Mutations in a nanobody designed against a phosphoribosyltransferase domain-containing protein

Target, a phosphoribosyltransferase domain-containing protein from unclassified Spirochaetota: MNNLNISYEMYVELCHELLGRVGSARNEYKAILCPLRGGFFLSYFMSVHLDLPISYIEISSYAGKEQRRFQIGIRPELVDGKFLLCDDIFDSGNTIRQIHSMYPHVQFDTICLVSKIKDAGVTYGFLAEKDQWVDFWWEVM

Starting nanobody (the first template), numbered sequentially along the chain: DVQLVESGGGLVQPGGSLRLSCAASESIVSNYPMAWYRQGPGEQRELVAVIFLRGKSFYADSVKGRFTISRDNAKNMVYLLMSNLRPEDTAVYYCNRDAAGPWGQGTQVTVSS

This is the structural model for those sequences.
Amino acid sequence: MNNLNISYEMYVELCHELLGRVGSARNEYKAILCPLRGGFFLSYFMSVHLDLPISYIEISSYAGKEQRRFQIGIRPELVDGKFLLCDDIFDSGNTIRQIHSMYPHVQFDTICLVSKIKDAGVTYGFLAEKDQWVDFWWEVM
Amino acid sequence: DVQLVESGGGLVQPGGSLRLSCAASESIVSNYPMAWYRQGPGEQRELVAVIFLRGKSFYADSVKGRFTISRDNAKNMVYLLMSNLRPEDTAVYYCNRDAAGPWGQGTQVTVSS
Repeated sequence: MNNLNISYEMYVELCHELLGRVGSARNEYKAILCPLRGGFFLSYFMSVHLDLPISYIEISSYAGKEQRRFQIGIRPELVDGKFLLCDDIFDSGNTIRQIHSMYPHVQFDTICLVSKIKDAGVTYGFLAEKDQWVDFWWEVM
Repeated sequence: DVQLVESGGGLVQPGGSLRLSCAASESIVSNYPMAWYRQGPGEQRELVAVIFLRGKSFYADSVKGRFTISRDNAKNMVYLLMSNLRPEDTAVYYCNRDAAGPWGQGTQVTVSS
């Protein structure tokens, strides 16, 4: 299986693609929601370019042979409103669904740099093959 | 549904050049990053090149410096100029806006002495 390596320069292009898709809705968002660690770089780019604050959530998934688990650390209290959820990869959607269940009164538009699923209600910069491994420049530095 | 028609493939000697063309049935070239993929005999489909809306292009390491992706938004066309072709470039080449399909029939490139 070939790896998809996202260089810094390619990451910048993906960010600009996403900015073009959601920039007109800037005034709808109260803030960005950033799942750490993966969402950090897209969230920072969007925060700077849209002039939006960032709320961070520490959430990770842990896949074993038999059971998926979530480890939830620091989590923000989000008021009613609409937030821009920014993540690096959308794969199964389990993390996003977990976040939605934690904040049922909050509206989200969700964006990601790379998706592995076409029709998930997520705006993505690039769609990769389902079983393709994706490496971002910050993960190999 | 979007229909994608690849053309320009053929038989070429090592070191030769080909220009592939991709016609889209809808105005997708100006609204999405566009890419070329290839699938060799018995292999998985792989990304070869991508061009983003701002015009920046990226290439698989195996084709860097030899292949050039370009587009013509007005004609809804994407191109792949392949130079210094090698036998390992033999594959069916596909264009798409991403990896999800639907896929065209592709265009066969065969590099053989």

All structures and outcomes described here are computational predictions, not measurements.

Round 1. Y32E+F52W+L53K alters the nanobody's CDR1 and CDR2. Tyr32 rests against target Arg21, Phe52 covers target Met10, Glu13, Leu14 and Glu17, and Leu53 lies against Glu17, hydrogen-bonding to it through the backbone. The mutations yield a binder predicted to grip the target far less firmly than the template. No reliable bound arrangement emerges, so the cause cannot be traced to any one change.

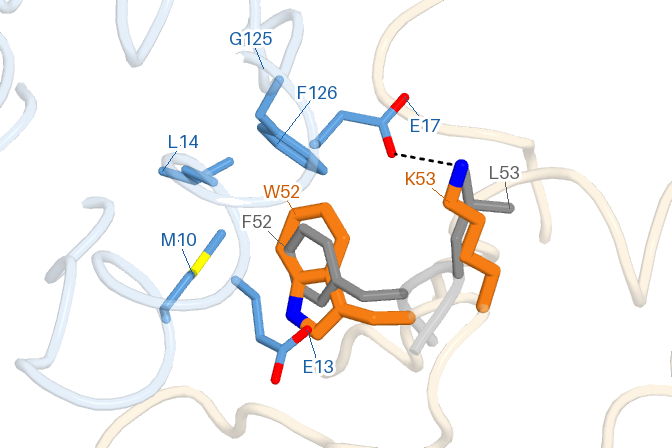
F52W and L53K near target Met10, Glu13, Leu14 and Glu17, with old side chains in gray, new ones in orange and target residues in blue. These views use one predicted model apiece and draw its polar contacts as dashes; some don't hold up in repeat predictions, and the text doesn't count them.

Round 2. F58A+D98T replaces Phe58 in CDR2, which lies across target Glu9, Met10 and Glu13, and Asp98 in CDR3, which touches target Leu127. The variant is predicted to associate far less readily than the template. Its position on the target is uncertain. Removing the broad ring at 58 may contribute, but that mutation is not tested alone.

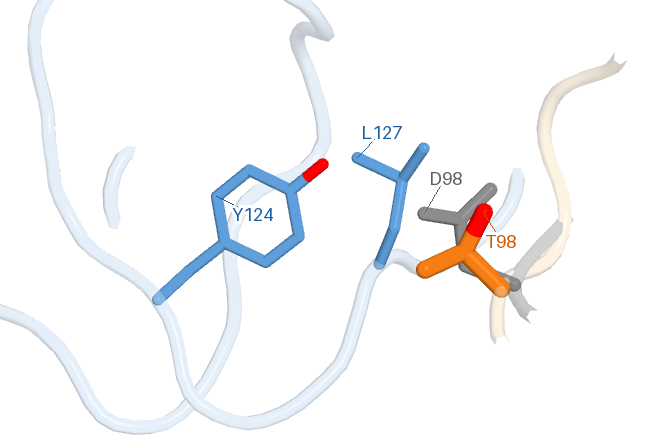
D98T with target Tyr124 and Leu127.

Round 3. P33Y+F52I+P102Q changes Pro33 in CDR1, which contacts target Glu17, Phe52 on the target helix, and Pro102 in CDR3, which grazes target Lys118. For binding, the combination is predicted to be strongly detrimental. Tyr33 reaches target Phe126 and hydrogen-bonds to the Leu127 backbone, but Ile52 no longer covers Met10 or Leu14, and Gln102 finds no steady partner. Binder Arg54 and Ala99 also lose hydrogen bonds to target His16 and Leu127, respectively. These losses seem to outweigh the gains.

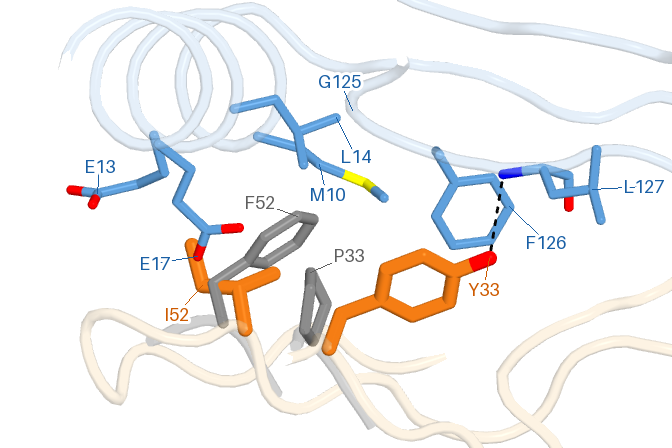
F52I and P33Y with target Met10, Leu14, Glu17, Phe126 and Leu127.

Round 4. K56M+G101P replaces Lys56 in CDR2, which lies against target Glu13, and Gly101 in CDR3, whose backbone hydrogen-bonds to target Lys118. The resulting binder is expected to hold the target much less firmly than the template. Met56 spreads over Glu9, Met10 and Glu13, and binder Asp98 gains a salt bridge to Lys118. However, Pro101 only brushes Lys118, and the backbone bond between binder Ala99 and target Leu127 disappears. Proline may distort CDR3, or the positive charge at 56 may be missed beside the glutamates.

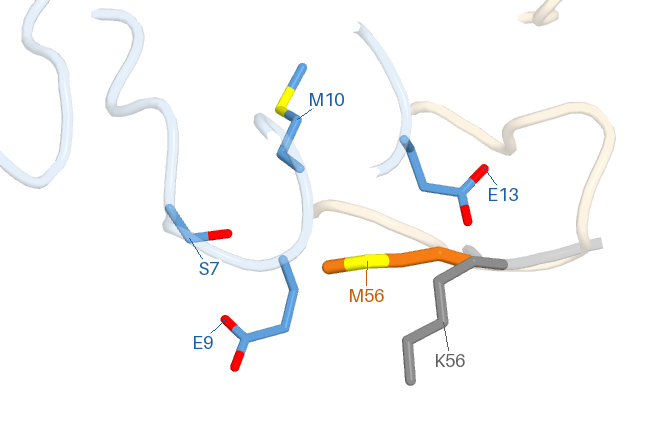
K56M with target Glu9, Met10 and Glu13.

Round 5. S30R+L53G changes Ser30 in CDR1, which has no steady target contact, and Leu53, whose side chain and backbone both meet target Glu17. The variant is predicted to associate more readily than the template, and replaces it. Gly53 keeps the backbone hydrogen bond, while Arg30 makes no lasting contact. The contacts do not explain the gain, though a hydrophobic leucine may be a poor neighbour for a carboxylate.

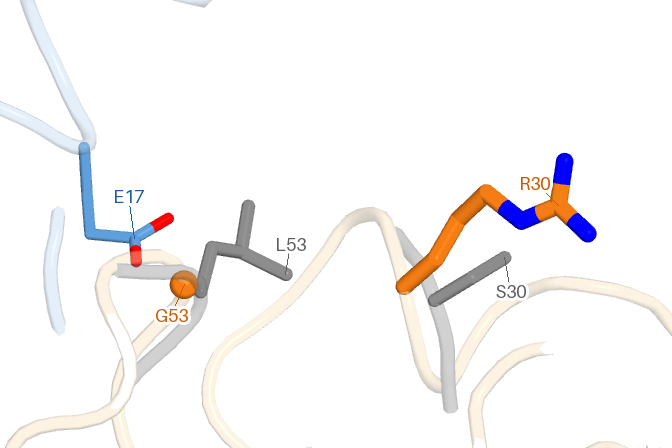
L53G and S30R, shown with target Glu17.

Round 6. R97L replaces Arg97 in CDR3, which in the current template hydrogen-bonds to target Tyr124. For binding, the mutation is predicted to be detrimental. Leu97 makes no steady contact, and binder Arg54 loses some of its packing against target Glu13. Leucine probably lacks both the reach and the polar tip that let arginine engage the tyrosine.

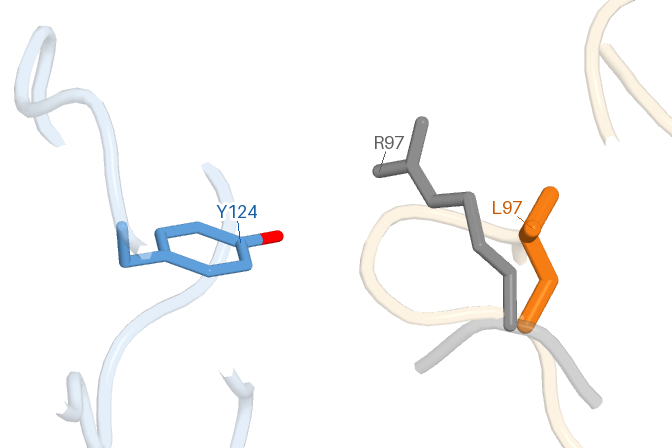
R97L with target Tyr124.

Round 7. G53T adds a side chain at a CDR2 position that meets target Glu17 only through a backbone hydrogen bond. It yields a binder predicted to grip more firmly than the template, and is carried forward. Thr53 keeps the backbone bond, adds a side-chain hydrogen bond and nestles against Glu17. A small side chain with a hydroxyl likely suits this carboxylate because it offers a donor that neither glycine nor leucine has in that place.

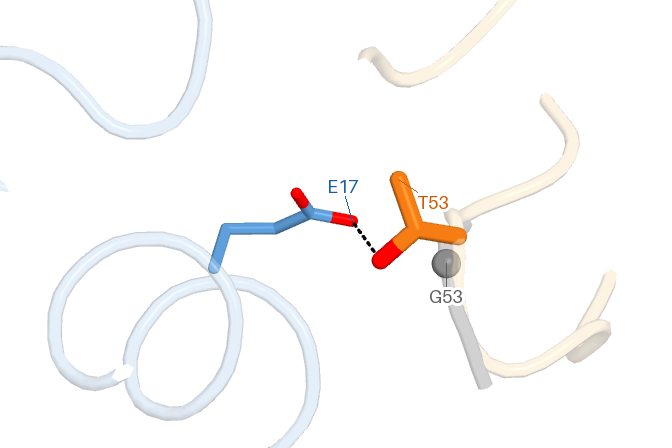
G53T with target Glu17.

Round 8. R54E+D98Y changes Arg54 in CDR2, which forms a salt bridge with target Glu13 and a hydrogen bond with His16, and Asp98, which touches target Leu127. The variant is expected to associate far less readily than the template. No dependable complex is obtained. Placing a negative charge near Glu13 is a plausible cause, although Tyr98 may share responsibility.

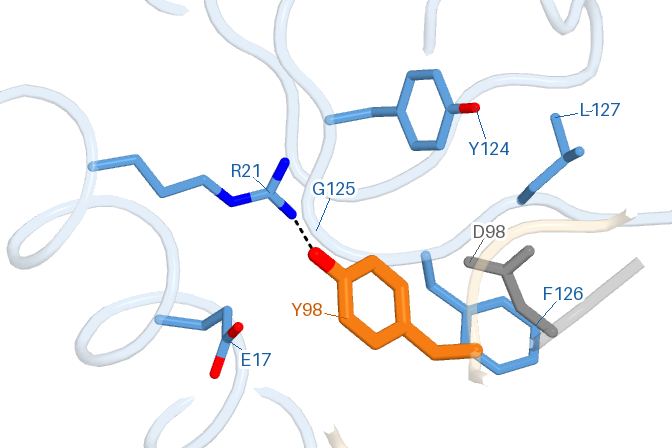
D98Y with target Tyr124, Gly125, Phe126 and Leu127.

Round 9. Y32F+F52P+F58Y alters Tyr32, beside target Arg21, and the two CDR2 phenylalanines that together cover the target helix from Glu9 to Glu17. The predicted effect on binding is strongly detrimental. The nanobody docks differently: Phe32 occupies the patch of target Met10, Glu13, Leu14 and Phe126, Pro52 has no steady contact, and Tyr58 moves to target Met1. That another ring takes over much of the Phe52 site suggests that this patch favors an aromatic partner.

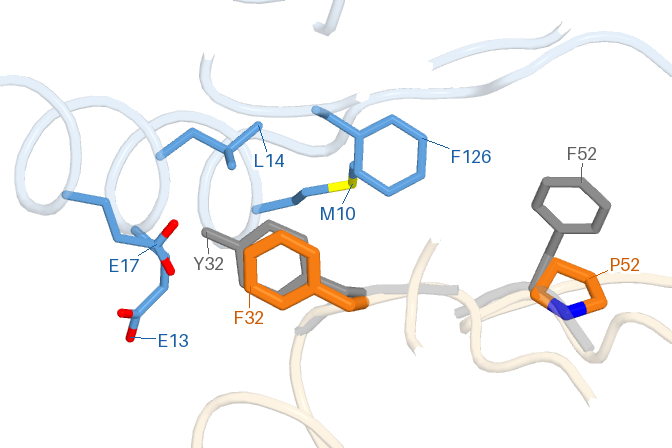
Y32F and F52P with target Met10, Glu13, Leu14 and Phe126, the old binder laid onto the new pose.

Round 10. P33A+D98Q+A99P changes Pro33, against target Glu17, Asp98, against target Leu127, and Ala99, which shares a backbone hydrogen bond with Leu127 and touches target Ala128 and Glu129. The resulting binder is predicted to grip more firmly than the template, and takes its place. Ala33 and Gln98 only skim Glu17 and Phe126, respectively, while Pro99 settles against target Tyr124, Gly125 and Phe126. Its compact, rigid ring may fit this loop well enough to offset the lost hydrogen bond, though this round cannot divide the credit.

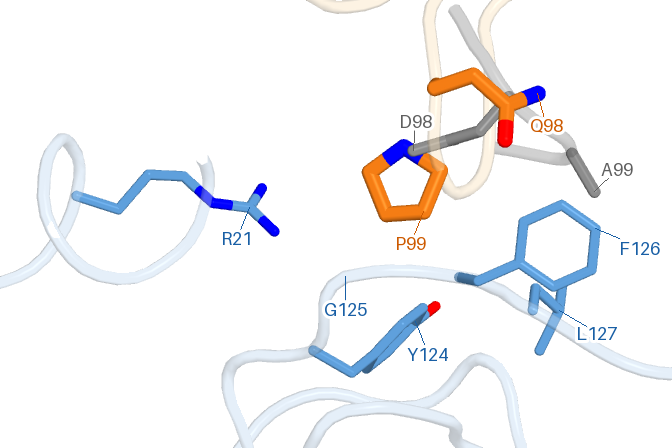
A99P and D98Q with target Tyr124, Gly125, Phe126 and Leu127, the old binder laid onto the new pose.

Round 11. P99Y+A100I enlarges two CDR3 residues: Pro99, on the target loop from Tyr124 to Phe126, and Ala100, against target Lys118 and Tyr124. The variant is predicted to associate much less readily than the template. Tyr99 touches Tyr124 and Leu127 but not Gly125 or Phe126, and Ile100 is left with a glancing contact to target Arg21. The larger pair probably cannot sit as close to the loop.

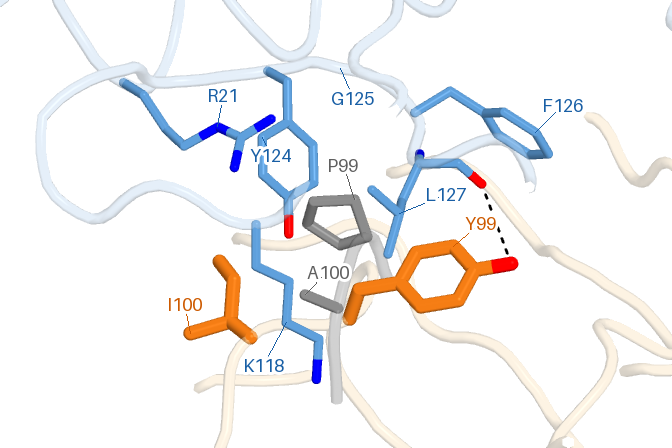
P99Y and A100I with target Arg21, Lys118, Tyr124 and Leu127.

Round 12. R54S shortens the CDR2 side chain that bridges target Glu13 and His16. For binding, it is predicted to be strongly detrimental. Ser54 hydrogen-bonds to Glu13, but the salt bridge and the His16 contacts are gone. CDR3 also shifts, with Pro99 leaving target Gly125 and Ala100 leaving target Lys118. A short, neutral donor apparently cannot replace arginine's charge and length.

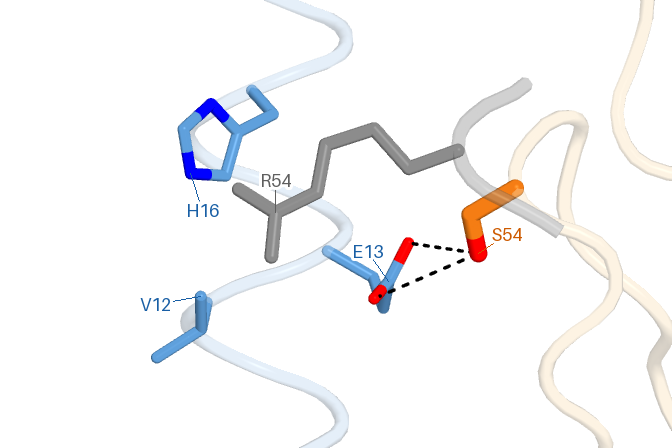
R54S with target Val12, Glu13 and His16.

Round 13. P99F replaces the CDR3 proline lying along target Tyr124, Gly125 and Phe126. It yields a binder expected to hold the target less firmly than the template. Of those three residues, Phe99 retains only Tyr124. Binder Ala100 loses target Lys118, and new backbone hydrogen bonds from binder Ala33 and Gly101 do not compensate. Shape seems to matter more here than hydrophobic bulk.

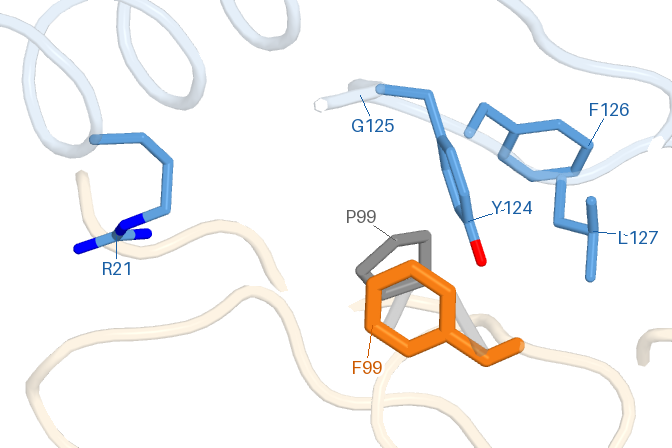
P99F with target Tyr124, Gly125 and Phe126.

Round 14. P99A restores the starting residue in place of that same proline on the target loop. The variant is predicted to associate less readily than the template. Ala99 makes only faint contact with target Lys118 and Leu127, and binder Ala100 again loses Lys118, although Gln98 picks up target Gly125 and Phe126. With both a smaller and a larger residue faring worse, proline itself appears to contribute, probably through its ring shape and backbone restraint.

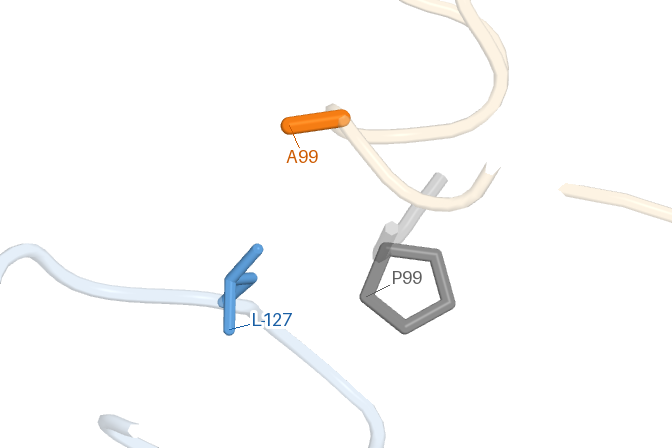
P99A with target Leu127, the old binder laid onto the new pose.

Round 15. R54D reverses the charge of the CDR2 residue paired with target Glu13 and His16. The computed effect on binding is strongly detrimental. Asp54 sits close to the like-charged Glu13, binder Thr53 loses its backbone bond and packing with target Glu17, and framework Gln44 and Leu47 meet target Asp131 and Leu4, respectively. Loss of the salt bridge, compounded by repulsion, likely unseats CDR2.

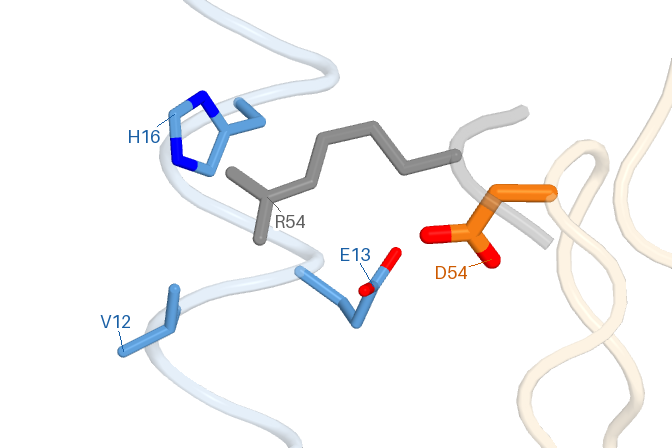
R54D with target Val12, Glu13 and His16.

Round 16. R54E+P99L replaces both Arg54, at target Glu13 and His16, and Pro99, at the target's Tyr124 to Phe126 loop. The resulting binder is predicted to grip far less firmly than the template. The prediction settles on no credible complex. Given the single mutations at these positions, both changes may contribute.

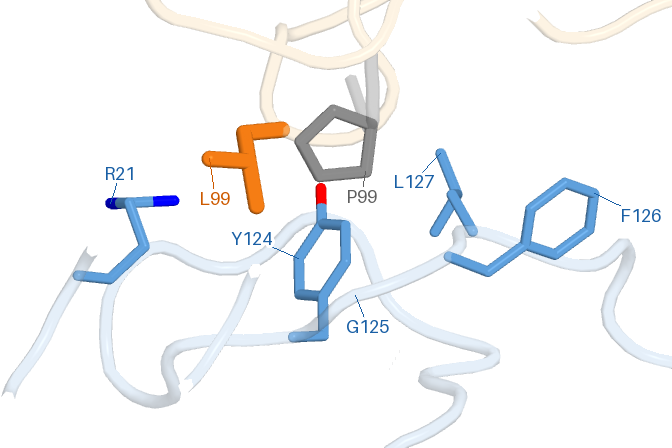
P99L with target Tyr124, Gly125 and Phe126.

Round 17. R54I puts a branched hydrophobic residue in place of the arginine that engages target Glu13 and His16. The variant is predicted to associate far less readily than the template. Its placement on the target is unresolved. Isoleucine offers neither a charge nor a side-chain hydrogen bond, so, as with serine, losing arginine's interactions seems costly even without added repulsion.

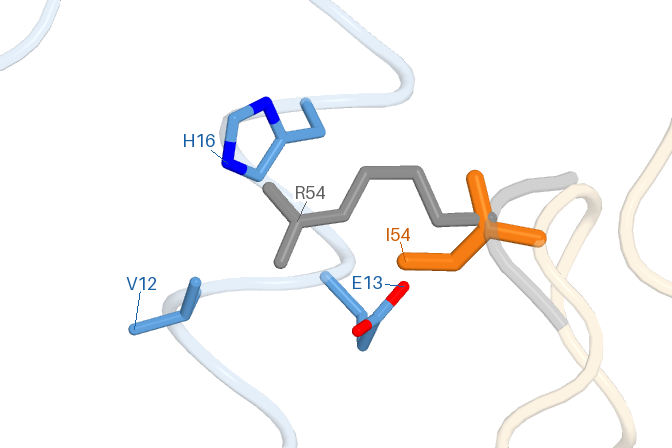
R54I with target Val12, Glu13 and His16.

Round 18. A33D+T53L changes Ala33 in CDR1, which grazes target Glu17, and Thr53 in CDR2, which hydrogen-bonds to it through both backbone and side chain. For binding, the pair is predicted to be strongly detrimental. No trustworthy binding geometry is found. The mutations remove a donor and add a negative charge near the same glutamate, and either could be responsible.

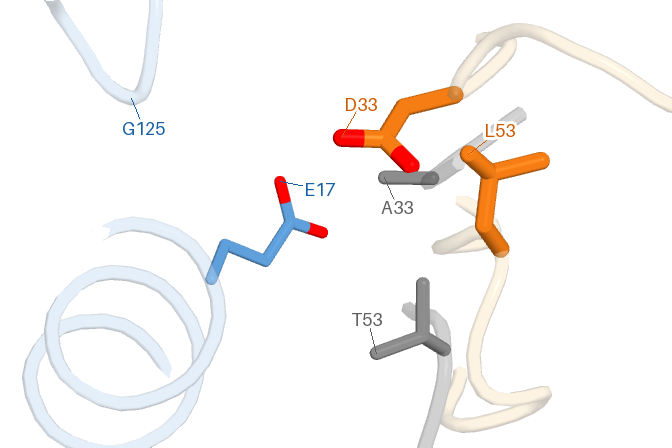
T53L and A33D with target Glu17 and Gly125.

The best design is the template from round 10, which carries S30R+P33A+L53T+D98Q+A99P relative to the start. It is predicted to bind far better than the starting nanobody, with a confidently modelled interface.

Final sequence: DVQLVESGGGLVQPGGSLRLSCAASESIVRNYAMAWYRQGPGEQRELVAVIFTRGKSFYADSVKGRFTISRDNAKNMVYLLMSNLRPEDTAVYYCNRQPAGPWGQGTQVTVSS

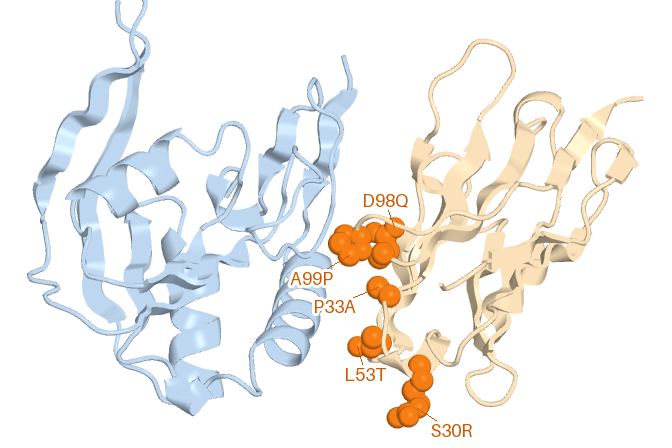
The final complex, with the target in pale blue, the binder in pale orange and side chains that differ from the start as orange spheres.

The predictions favor a binder that meets the target's acidic helix with CDR2 and the loop around its Tyr124 with CDR3. On the helix, the clearest preferences are a long, positive arginine at binder position 54, for target Glu13 and His16, and a small hydroxyl-bearing threonine at 53, for Glu17. Binder Phe52 and Phe58 cover the surface around target Met10, and Lys56 lies against Glu13. These three are best retained, although each is changed only alongside other mutations.

On the loop, the predictions favor a compact, rigid proline at binder position 99, against target Tyr124 to Phe126. Binder Ala100 fits beside Lys118 and Tyr124, framework Leu47 meets Phe126, and arginine is preferred to leucine at 97. They disfavor acidic residues facing Glu13 and probably Glu17, short or hydrophobic replacements for Arg54, and exchanging Pro99 for either alanine or a bulky side chain.